# Editing a minibinder against a Paenibacillus LytTR-type protein

The target is an HTH LytTR-type domain-containing protein from Paenibacillus.

Target sequence: MISVTISPDRGEKLLEVDTILFIESQSSIQRIAMHTFDGVFYTVGPLGYWEMLFNNEGYRFYNVDRSYTINVDKLTGINFAFKLAEFANVQINKKMTCTMAGRRFNKVAEELRVLNPGIVISR

Starting binder: MRLSDVNEDDFRFLVMKSPSQKAYHAYVQLDLKPGEEVEDVPGVPSLSITWTPASGEVIVKWKKKFAEAFEKNPDLVERLKVKAIEAMKAEDQ

The two are predicted to dock like this:
Amino acid sequence: MISVTISPDRGEKLLEVDTILFIESQSSIQRIAMHTFDGVFYTVGPLGYWEMLFNNEGYRFYNVDRSYTINVDKLTGINFAFKLAEFANVQINKKMTCTMAGRRFNKVAEELRVLNPGIVISR
Amino acid sequence: MRLSDVNEDDFRFLVMKSPSQKAYHAYVQLDLKPGEEVEDVPGVPSLSITWTPASGEVIVKWKKKFAEAFEKNPDLVERLKVKAIEAMKAEDQ
């Protein structure tokens, strides 16, 4: 559980970490956005701080871009054509994506395939 | 504004309980409105606090770029630490 806000400035709630698909640094508003299938929730601090804390609790968060750190256990696919990490839930017909840094893409994609062999590669 | 002009009530405290480490973590960041800045600090003043109740240990850390500002304002740092621990203790209730 982590304390977050429903909007950048208010609406406190507790969020289950295992619902987080990926976290995004929104430097223009000085917030971290935590993306879930149920909505986007906000905290403060750098990506690396939350990544370290979550991984210390046994989660598998992995940085894929300057602005994005993903939950490996929620990753369902990688799109090689557009360099996207994909998070799909077929039961609710939703798919969310975030970008992966082009310079590191091939290395990061291969590491993610090792960490989560069940992901689907699309081209 | 300057860091000496703010108090602990101007900061946002985000707390996470760590069952595996038997500790509490807080990220503490000055809550600036868009366009606001602190003249004597390069960026948004922030620090982290880790409290381990069993040992009583409290660790306060900040990035090097904030060091001069927080070292010049030790009373503020102490009040942030106290308020963070109060918020962490409230999570135990």
């Amino acid at each position: 559980m982590i304390s977050v806000t429903i909007s950048p400035d208010r609406g406190e709630k507790l969020l289950e970490v295992d619902t987080i698909l990926f976290i995004e640094s929104q430097s223009s508003i000085q917030r971290i956005a935590m993306h879930t299938f149920d909505g986007v929730f906000y905290t403060v601090g750098p990506l690396g701080y939350w990544e370290m804390l979550f991984n210390n609790e046994g989660y598998r968060f992995y940085n894929v871009d300057r602005s994005y750190t993903i939950n490996v256990d929620k990753l369902t696919g990688i799109n090689f054509a557009f360099k996207l990490a994909e998070f799909a839930n077929v039961q609710i017909n939703k798919k969310m994506t975030c970008t992966m840094a082009g310079r590191r893409f091939n290395k990061v994609a291969e590491e993610l395939r090792v960490l989560n062999p069940g992901i689907v590669i699309s081209r | 504004m300057r860091l000496s002009d703010v108090n602990e009530d101007d900061f946002r405290f985000l707390v996470m309980k760590s069952p595996s480490q038997k500790a509490y973590h807080a990220y503490v960041q000055l809550d600036l409105k868009p366009g606001e800045e602190v003249e004597d600090v390069p960026g948004v003043p922030s620090l982290s606090i880790t409290w381990t109740p069993a040992s009583g240990e409290v660790i306060v850390k900040w990035k090097k770029k904030f060091a001069e500002a927080f070292e010049k304002n030790p009373d503020l740092v102490e009040r942030l630490k106290v308020k963070a621990i109060e918020a962490m203790k409230a999570e135990d209730q």

All structures and changes in binding described here come from computation, not from measurement.

## Trial 1: P19Y and Q21T

The starting binder is the first parent, the design to beat. Its placement on the target is uncertain, so its loop residues Pro19 and Gln21 have no assignable contacts. With tyrosine and threonine in their places, predicted affinity is lower. The placement stays uncertain, and neither edit can be blamed alone.

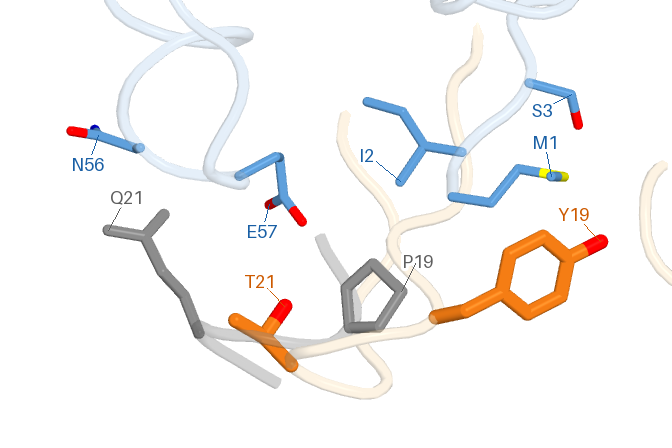
P19Y and Q21T, with old side chains in gray, new ones in orange, and target residues, including Met1, Asn56 and Glu57, in blue. In every panel, a dashed line is a polar contact in that particular model; the text follows the consensus of the predictions, so the two can differ.

## Trial 2: V15L and H25I

Val15 in the binder's first strand becomes leucine, and His25 in its second becomes isoleucine. This variant is less likely to bind than the parent, by the model. No reliable interface emerges to explain why.

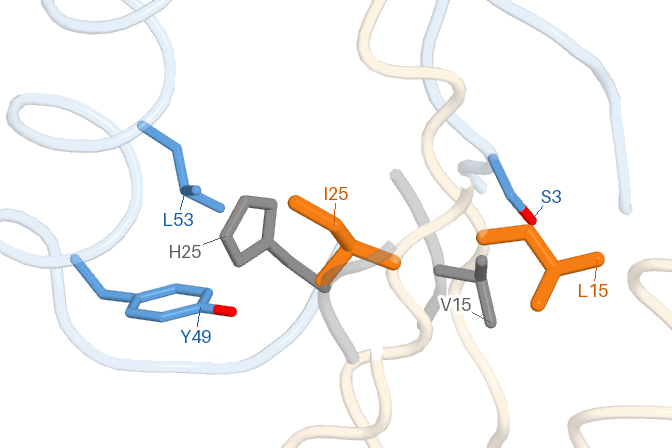
V15L and H25I with target Ser3, Tyr49 and Leu53.

## Trial 3: S20N

The binder's loop residue Ser20 trades its hydroxyl for the larger amide of asparagine. Predicted affinity is lower, and the contacts remain undetermined.

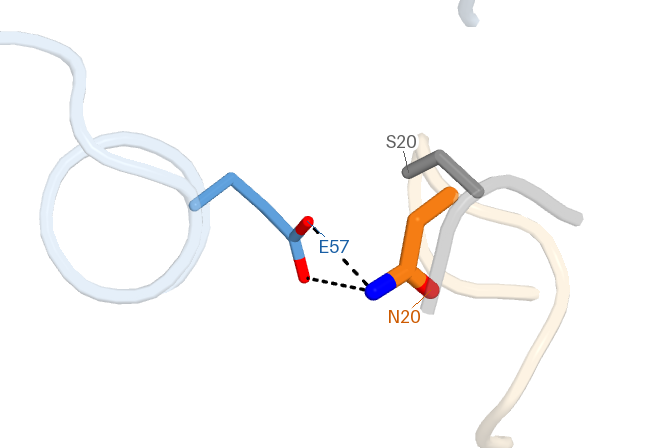
S20N with target Glu57, the old binder laid onto the new pose.

## Trial 4: A26K

A long, positively charged lysine replaces Ala26 in the binder's second strand. By the model, binding is less likely. Size or charge could be responsible, but the complex is too uncertain to tell.

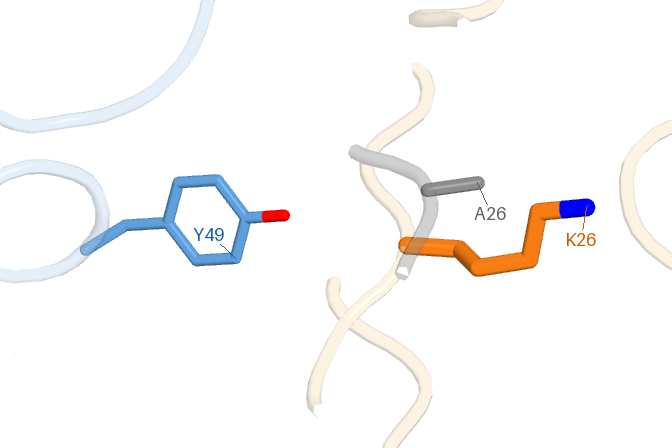
A26K with target Tyr49.

## Trial 5: V44L

Val44, in a binder loop, becomes leucine, which is also hydrophobic but reaches farther. The result is lower predicted affinity, with no dependable contacts to account for it.

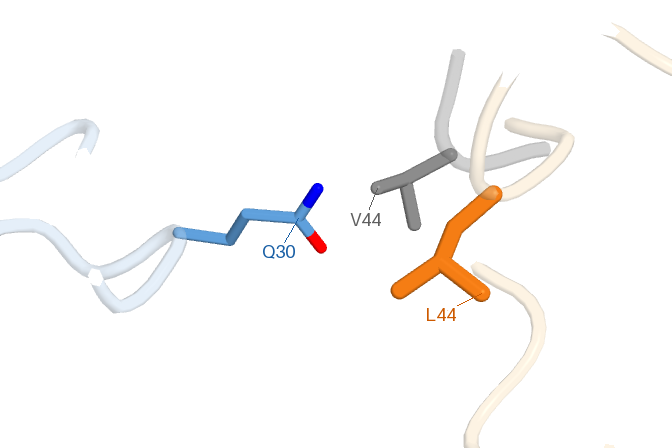
The binder's V44L edit with target Gln30.

## Trial 6: L32Q

Polar glutamine takes the place of Leu32 in a binder loop. The model rates this variant less likely to bind. Losing a hydrophobic side chain might loosen the binder's own packing, though that is conjecture.

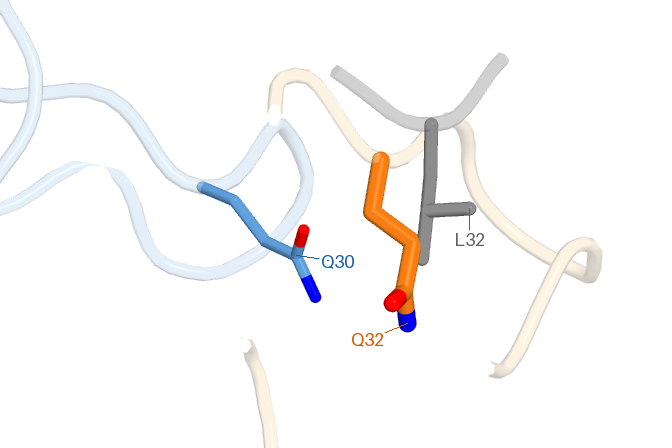
L32Q with target Gln30.

## Trial 7: V15T and S18K

In the binder's first strand, Val15 becomes the similarly shaped but polar threonine, and Ser18 becomes lysine. Together they give lower predicted affinity. The binding arrangement is unresolved, and their effects cannot be separated.

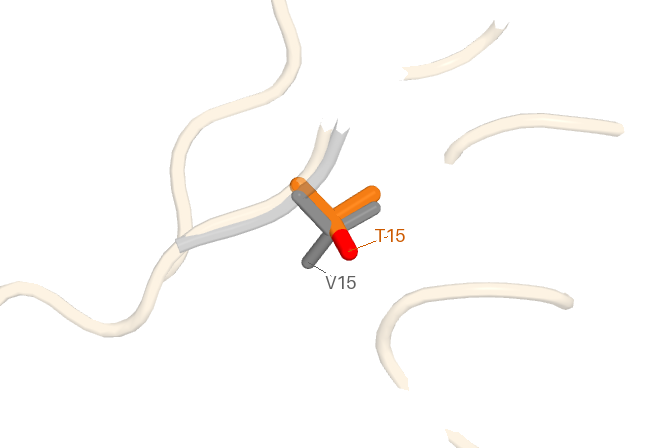
V15T, with the old binder laid onto the new pose.

## Trial 8: S48Q

Ser48, in the binder's third strand, lengthens to glutamine. Binding becomes less likely, by the model. The position may prefer a small side chain, although there are no trustworthy contacts to show this.

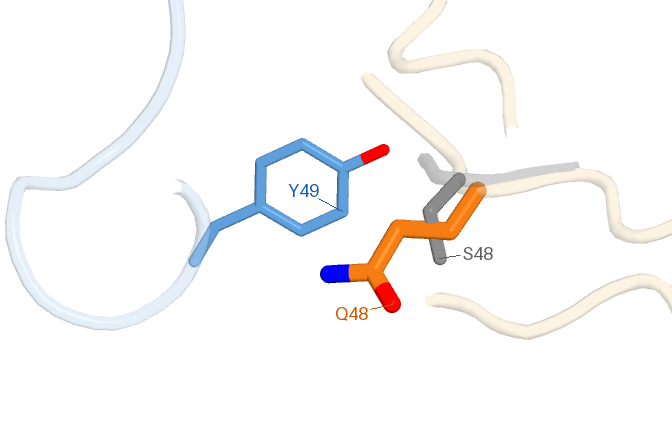
S48Q with target Tyr49.

## Trial 9: Q29R

Arginine replaces the neutral Gln29, adding positive charge to the binder's second strand. Predicted affinity is lower than the parent's, for reasons the uncertain structure leaves open.

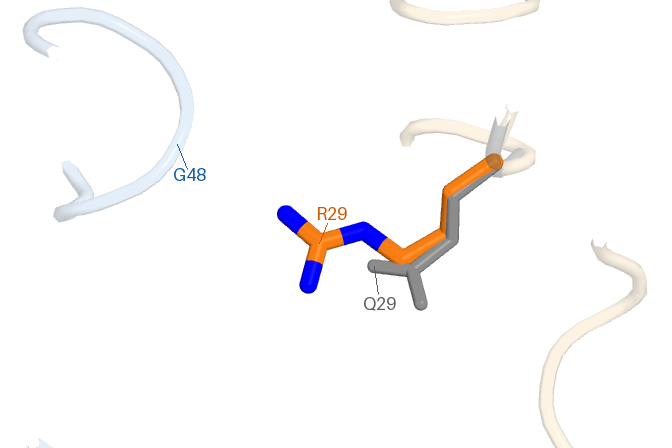
Q29R with target Gly48, the old binder laid onto the new pose.

## Trial 10: S20T

The binder's loop residue Ser20 becomes threonine, keeping a hydroxyl and gaining a methyl group. As with asparagine, predicted affinity is lower, and no structural explanation is available.

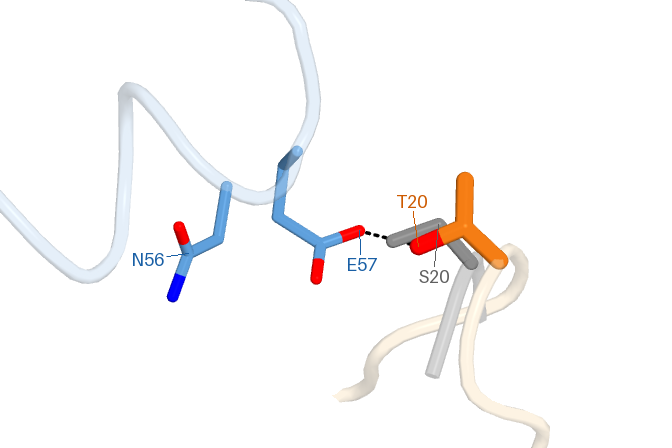
S20T with target Asn56 and Glu57.

## Trial 11: Y27E

Tyr27, in the binder's second strand, gives way to negatively charged glutamate. The model finds this design less likely to bind. Its contacts are unknown, but the loss of a broad aromatic packing surface is a plausible cause.

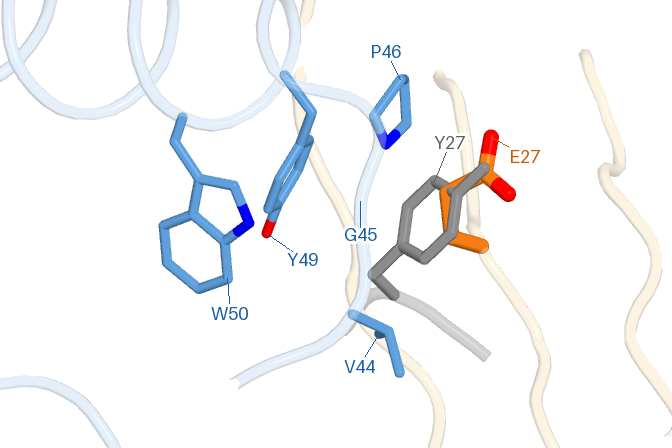
Y27E with target Val44, Gly45, Pro46, Tyr49 and Trp50.

## Trial 12: L14V

The parent is still the starting binder, where Leu14 in the first strand has no assignable partners. The edit shortens it to valine. Predicted affinity is far higher, and this variant becomes the parent.

The binder now has a well-defined placement, with Val14 resting against target Ile6 and Trp50. Valine suits a β-strand, and its smaller size probably fits this hydrophobic patch where leucine was too bulky.

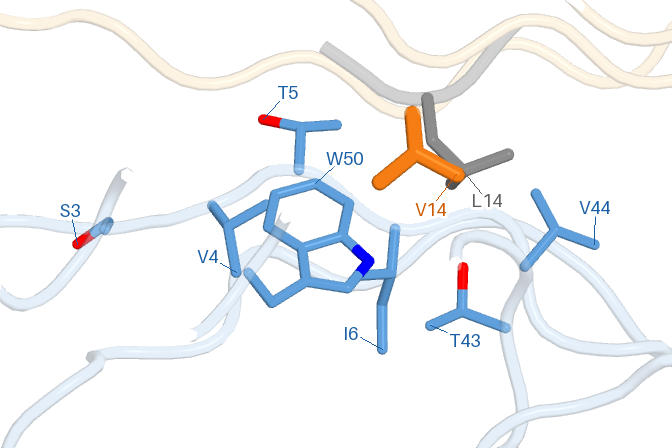
L14V with target residues including Ile6, Val44 and Trp50.

## Trial 13: Q29A and S48A

The binder's strand residues Gln29 and Ser48 lie against target Val44 and Tyr49, respectively. Both become alanine. By the model, the variant is less likely to bind than the new parent.

Ala29 still meets target Val44, while Ala48 only grazes Tyr49. That thinner contact may matter, but so may the loss of glutamine's amide.

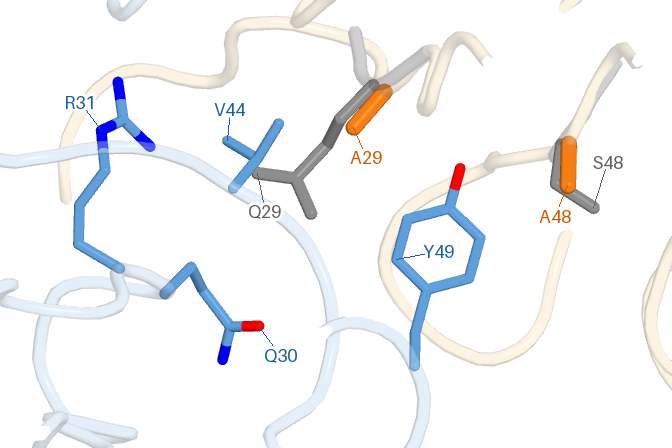
Q29A and S48A with target Gln30, Arg31, Val44 and Tyr49.

## Trial 14: A87K

Ala87, in the binder's second helix, makes no consistent contact with the target. Changing it to lysine gives higher predicted affinity, so A87K joins L14V in the parent.

Lys87 reaches target Asp9 and forms a salt bridge. Elsewhere, binder Arg12 gains contact with target Arg10 and a salt bridge to target Glu12. Better pairing with these acidic residues likely explains the gain.

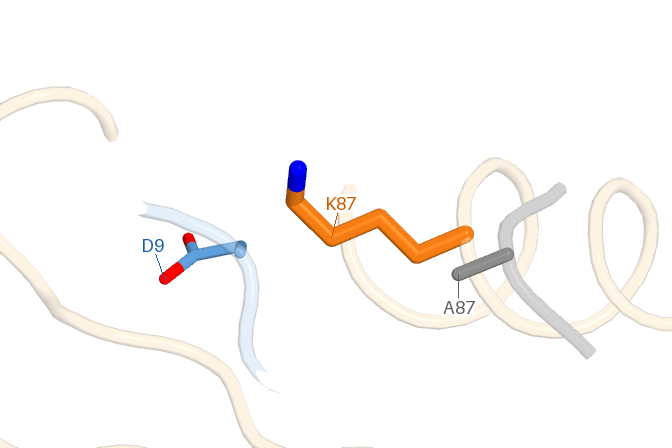
A87K with target Asp9.

## Trial 15: R12L

Arg12, in the binder's first strand, touches target Arg10 and Val44 and pairs with Glu12, but sits near the positive charges of target Arg10 and Arg31. With leucine here, predicted affinity is essentially unchanged, and the parent is kept.

Leu12 lies against target Pro8 and Val44. Binder Met16 also gains contact with target Ile2, binder Gln29 hydrogen-bonds to the target's Gln30 backbone, and binder Lys87 pairs with target Glu12. These gains and the reduced repulsion may offset the lost salt bridge.

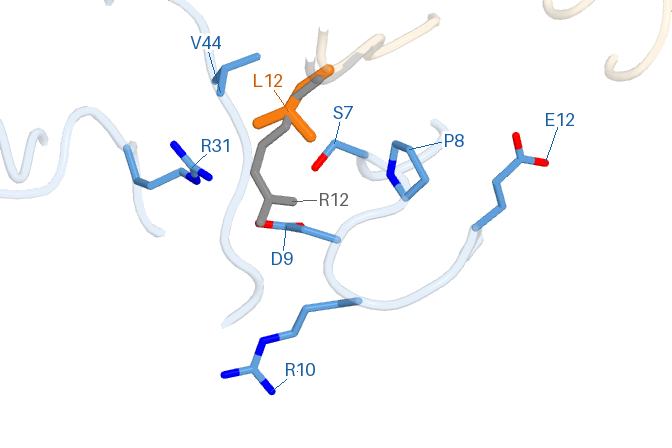
R12L with target residues including Pro8, Arg10, Glu12, Arg31 and Val44.

## Trial 16: A26L

Ala26, in the binder's second strand, just brushes target Tyr49. Enlarging it to leucine makes binding less likely, by the model.

The binder shifts. Its Leu26 backbone hydrogen-bonds to target Tyr49, its Val15 hydrogen-bonds to target Ser3, and its Val14 meets target Val44, but its Arg12 loses target Arg10 and Glu12. Since lysine also fares worse here, the position seems to have little room.

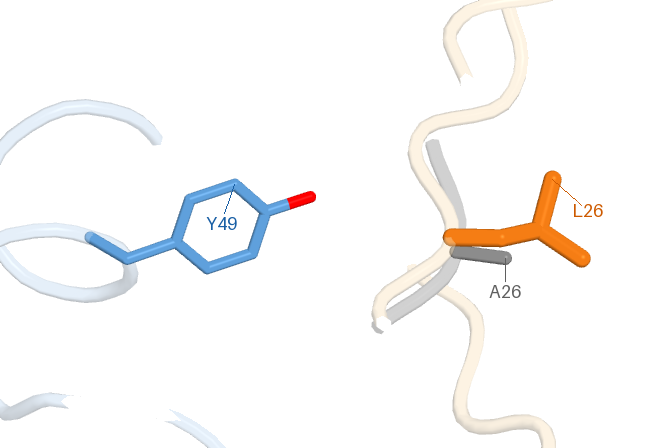
A26L with target Tyr49.

## Trial 17: S48I

Ser48, which sits against target Tyr49 from the binder's third strand, becomes the branched, hydrophobic isoleucine. Predicted affinity is far lower.

Ile48 still touches Tyr49, while binder Arg12 loses its contact with target Arg10 and its salt bridge to Glu12. Extra bulk may disturb how the binder sits, though the contacts alone do not explain so large a drop.

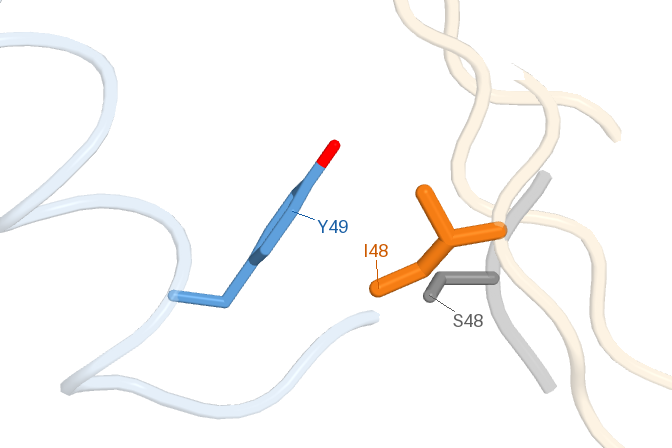
S48I with target Tyr49.

## Trial 18: V14A and S20K

Val14, in the binder's first strand, touches target Ile6, Pro8 and Trp50. The binder's loop residue Ser20 hydrogen-bonds to target Glu57 and the backbone of Asn56. They become alanine and lysine, respectively. The variant is more likely to bind, by the model, and both edits pass into the parent.

Ala14 retains only Trp50. Lys20 gives up Asn56 but lies along Glu57, keeping its own backbone hydrogen bond and adding one to Glu57's backbone. Binder Ser18 and Gln21 also engage Glu57, and binder Gln29 bonds to the target's Gln30 backbone. Binder Arg12 leaves both the attractive Glu12 and the repulsive Arg10 of the target.

Lysine may suit the acidic surroundings, or alanine may let the strand settle closer. Neither edit is tested alone.

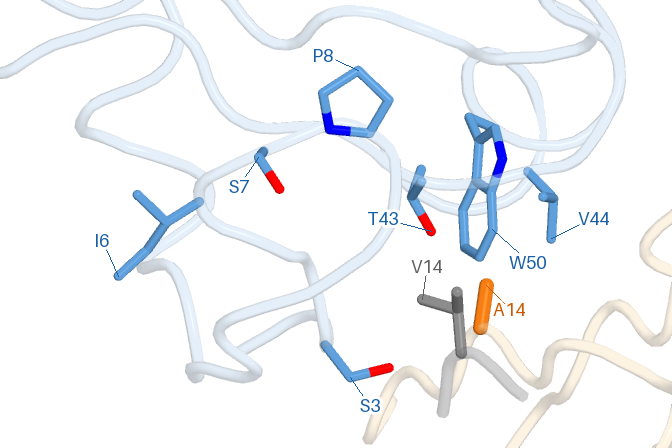
V14A with target residues including Ile6, Pro8 and Trp50.

## Trial 19: Q21A

The binder's loop residue Gln21 leans on target Asn56 and hydrogen-bonds through its backbone to target Glu57. Trimming it to alanine leaves predicted affinity about the same, so the parent stands.

Ala21 loses the Asn56 contact but keeps the backbone bond, suggesting that the side chain contributes little.

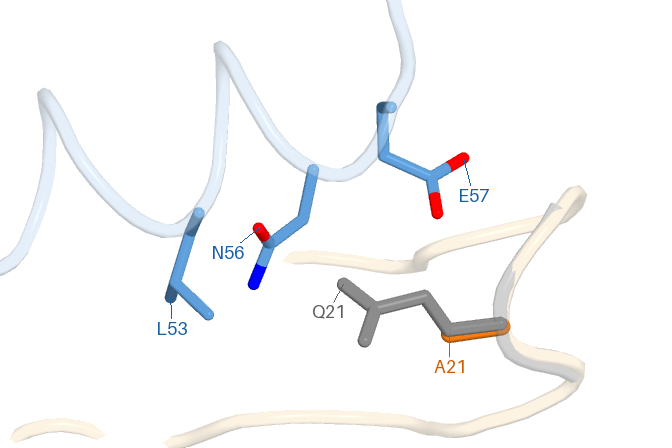
Q21A with target Leu53, Asn56 and Glu57.

## The best design

The design from trial 18 is the best overall. It differs from the start by L14A, S20K and A87K, has far higher predicted affinity, and forms a confidently modelled interface.

Final binder: MRLSDVNEDDFRFAVMKSPKQKAYHAYVQLDLKPGEEVEDVPGVPSLSITWTPASGEVIVKWKKKFAEAFEKNPDLVERLKVKAIEKMKAEDQ

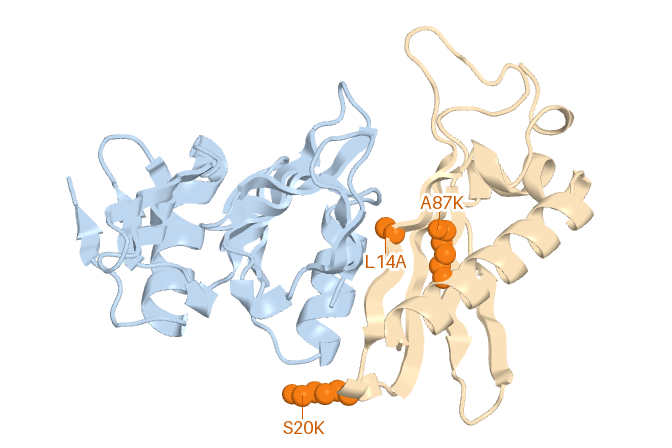
The final complex, with the target in pale blue, the binder in pale orange, and side chains that differ from the start as orange spheres.

## What this target wants from a binder

The predictions favor a binder strand that pairs with the target's N-terminus, with backbone hydrogen bonds from binder Val15 and Lys17 to target Ser3 and Met1. On that strand, position 14 does best with a compact hydrophobic residue facing target Trp50: valine, or alanine when accompanied by Lys20.

Larger side chains cover the neighboring hydrophobic surface. Binder Met16, never varied, contacts target Ile2, Trp50, Leu53 and Phe54. Binder His25 meets target Leu53, and the aromatic Tyr27 spans target Val44, Gly45, Pro46 and Tyr49. Beside Tyr49, the predictions favor the binder's small Ala26 and Ser48.

Toward the edges, they favor lysine near acidic residues. Binder Lys20 faces target Glu57, though its benefit is not isolated. Binder Lys87 helps when introduced, although its salt bridge to target Asp9 is not among the final contacts. Binder position 12 tolerates leucine, and position 21 tolerates alanine.

The predictions argue against leucine at binder position 14, glutamate in place of the ring at 27, and added bulk at 26 or 48, above all isoleucine at 48.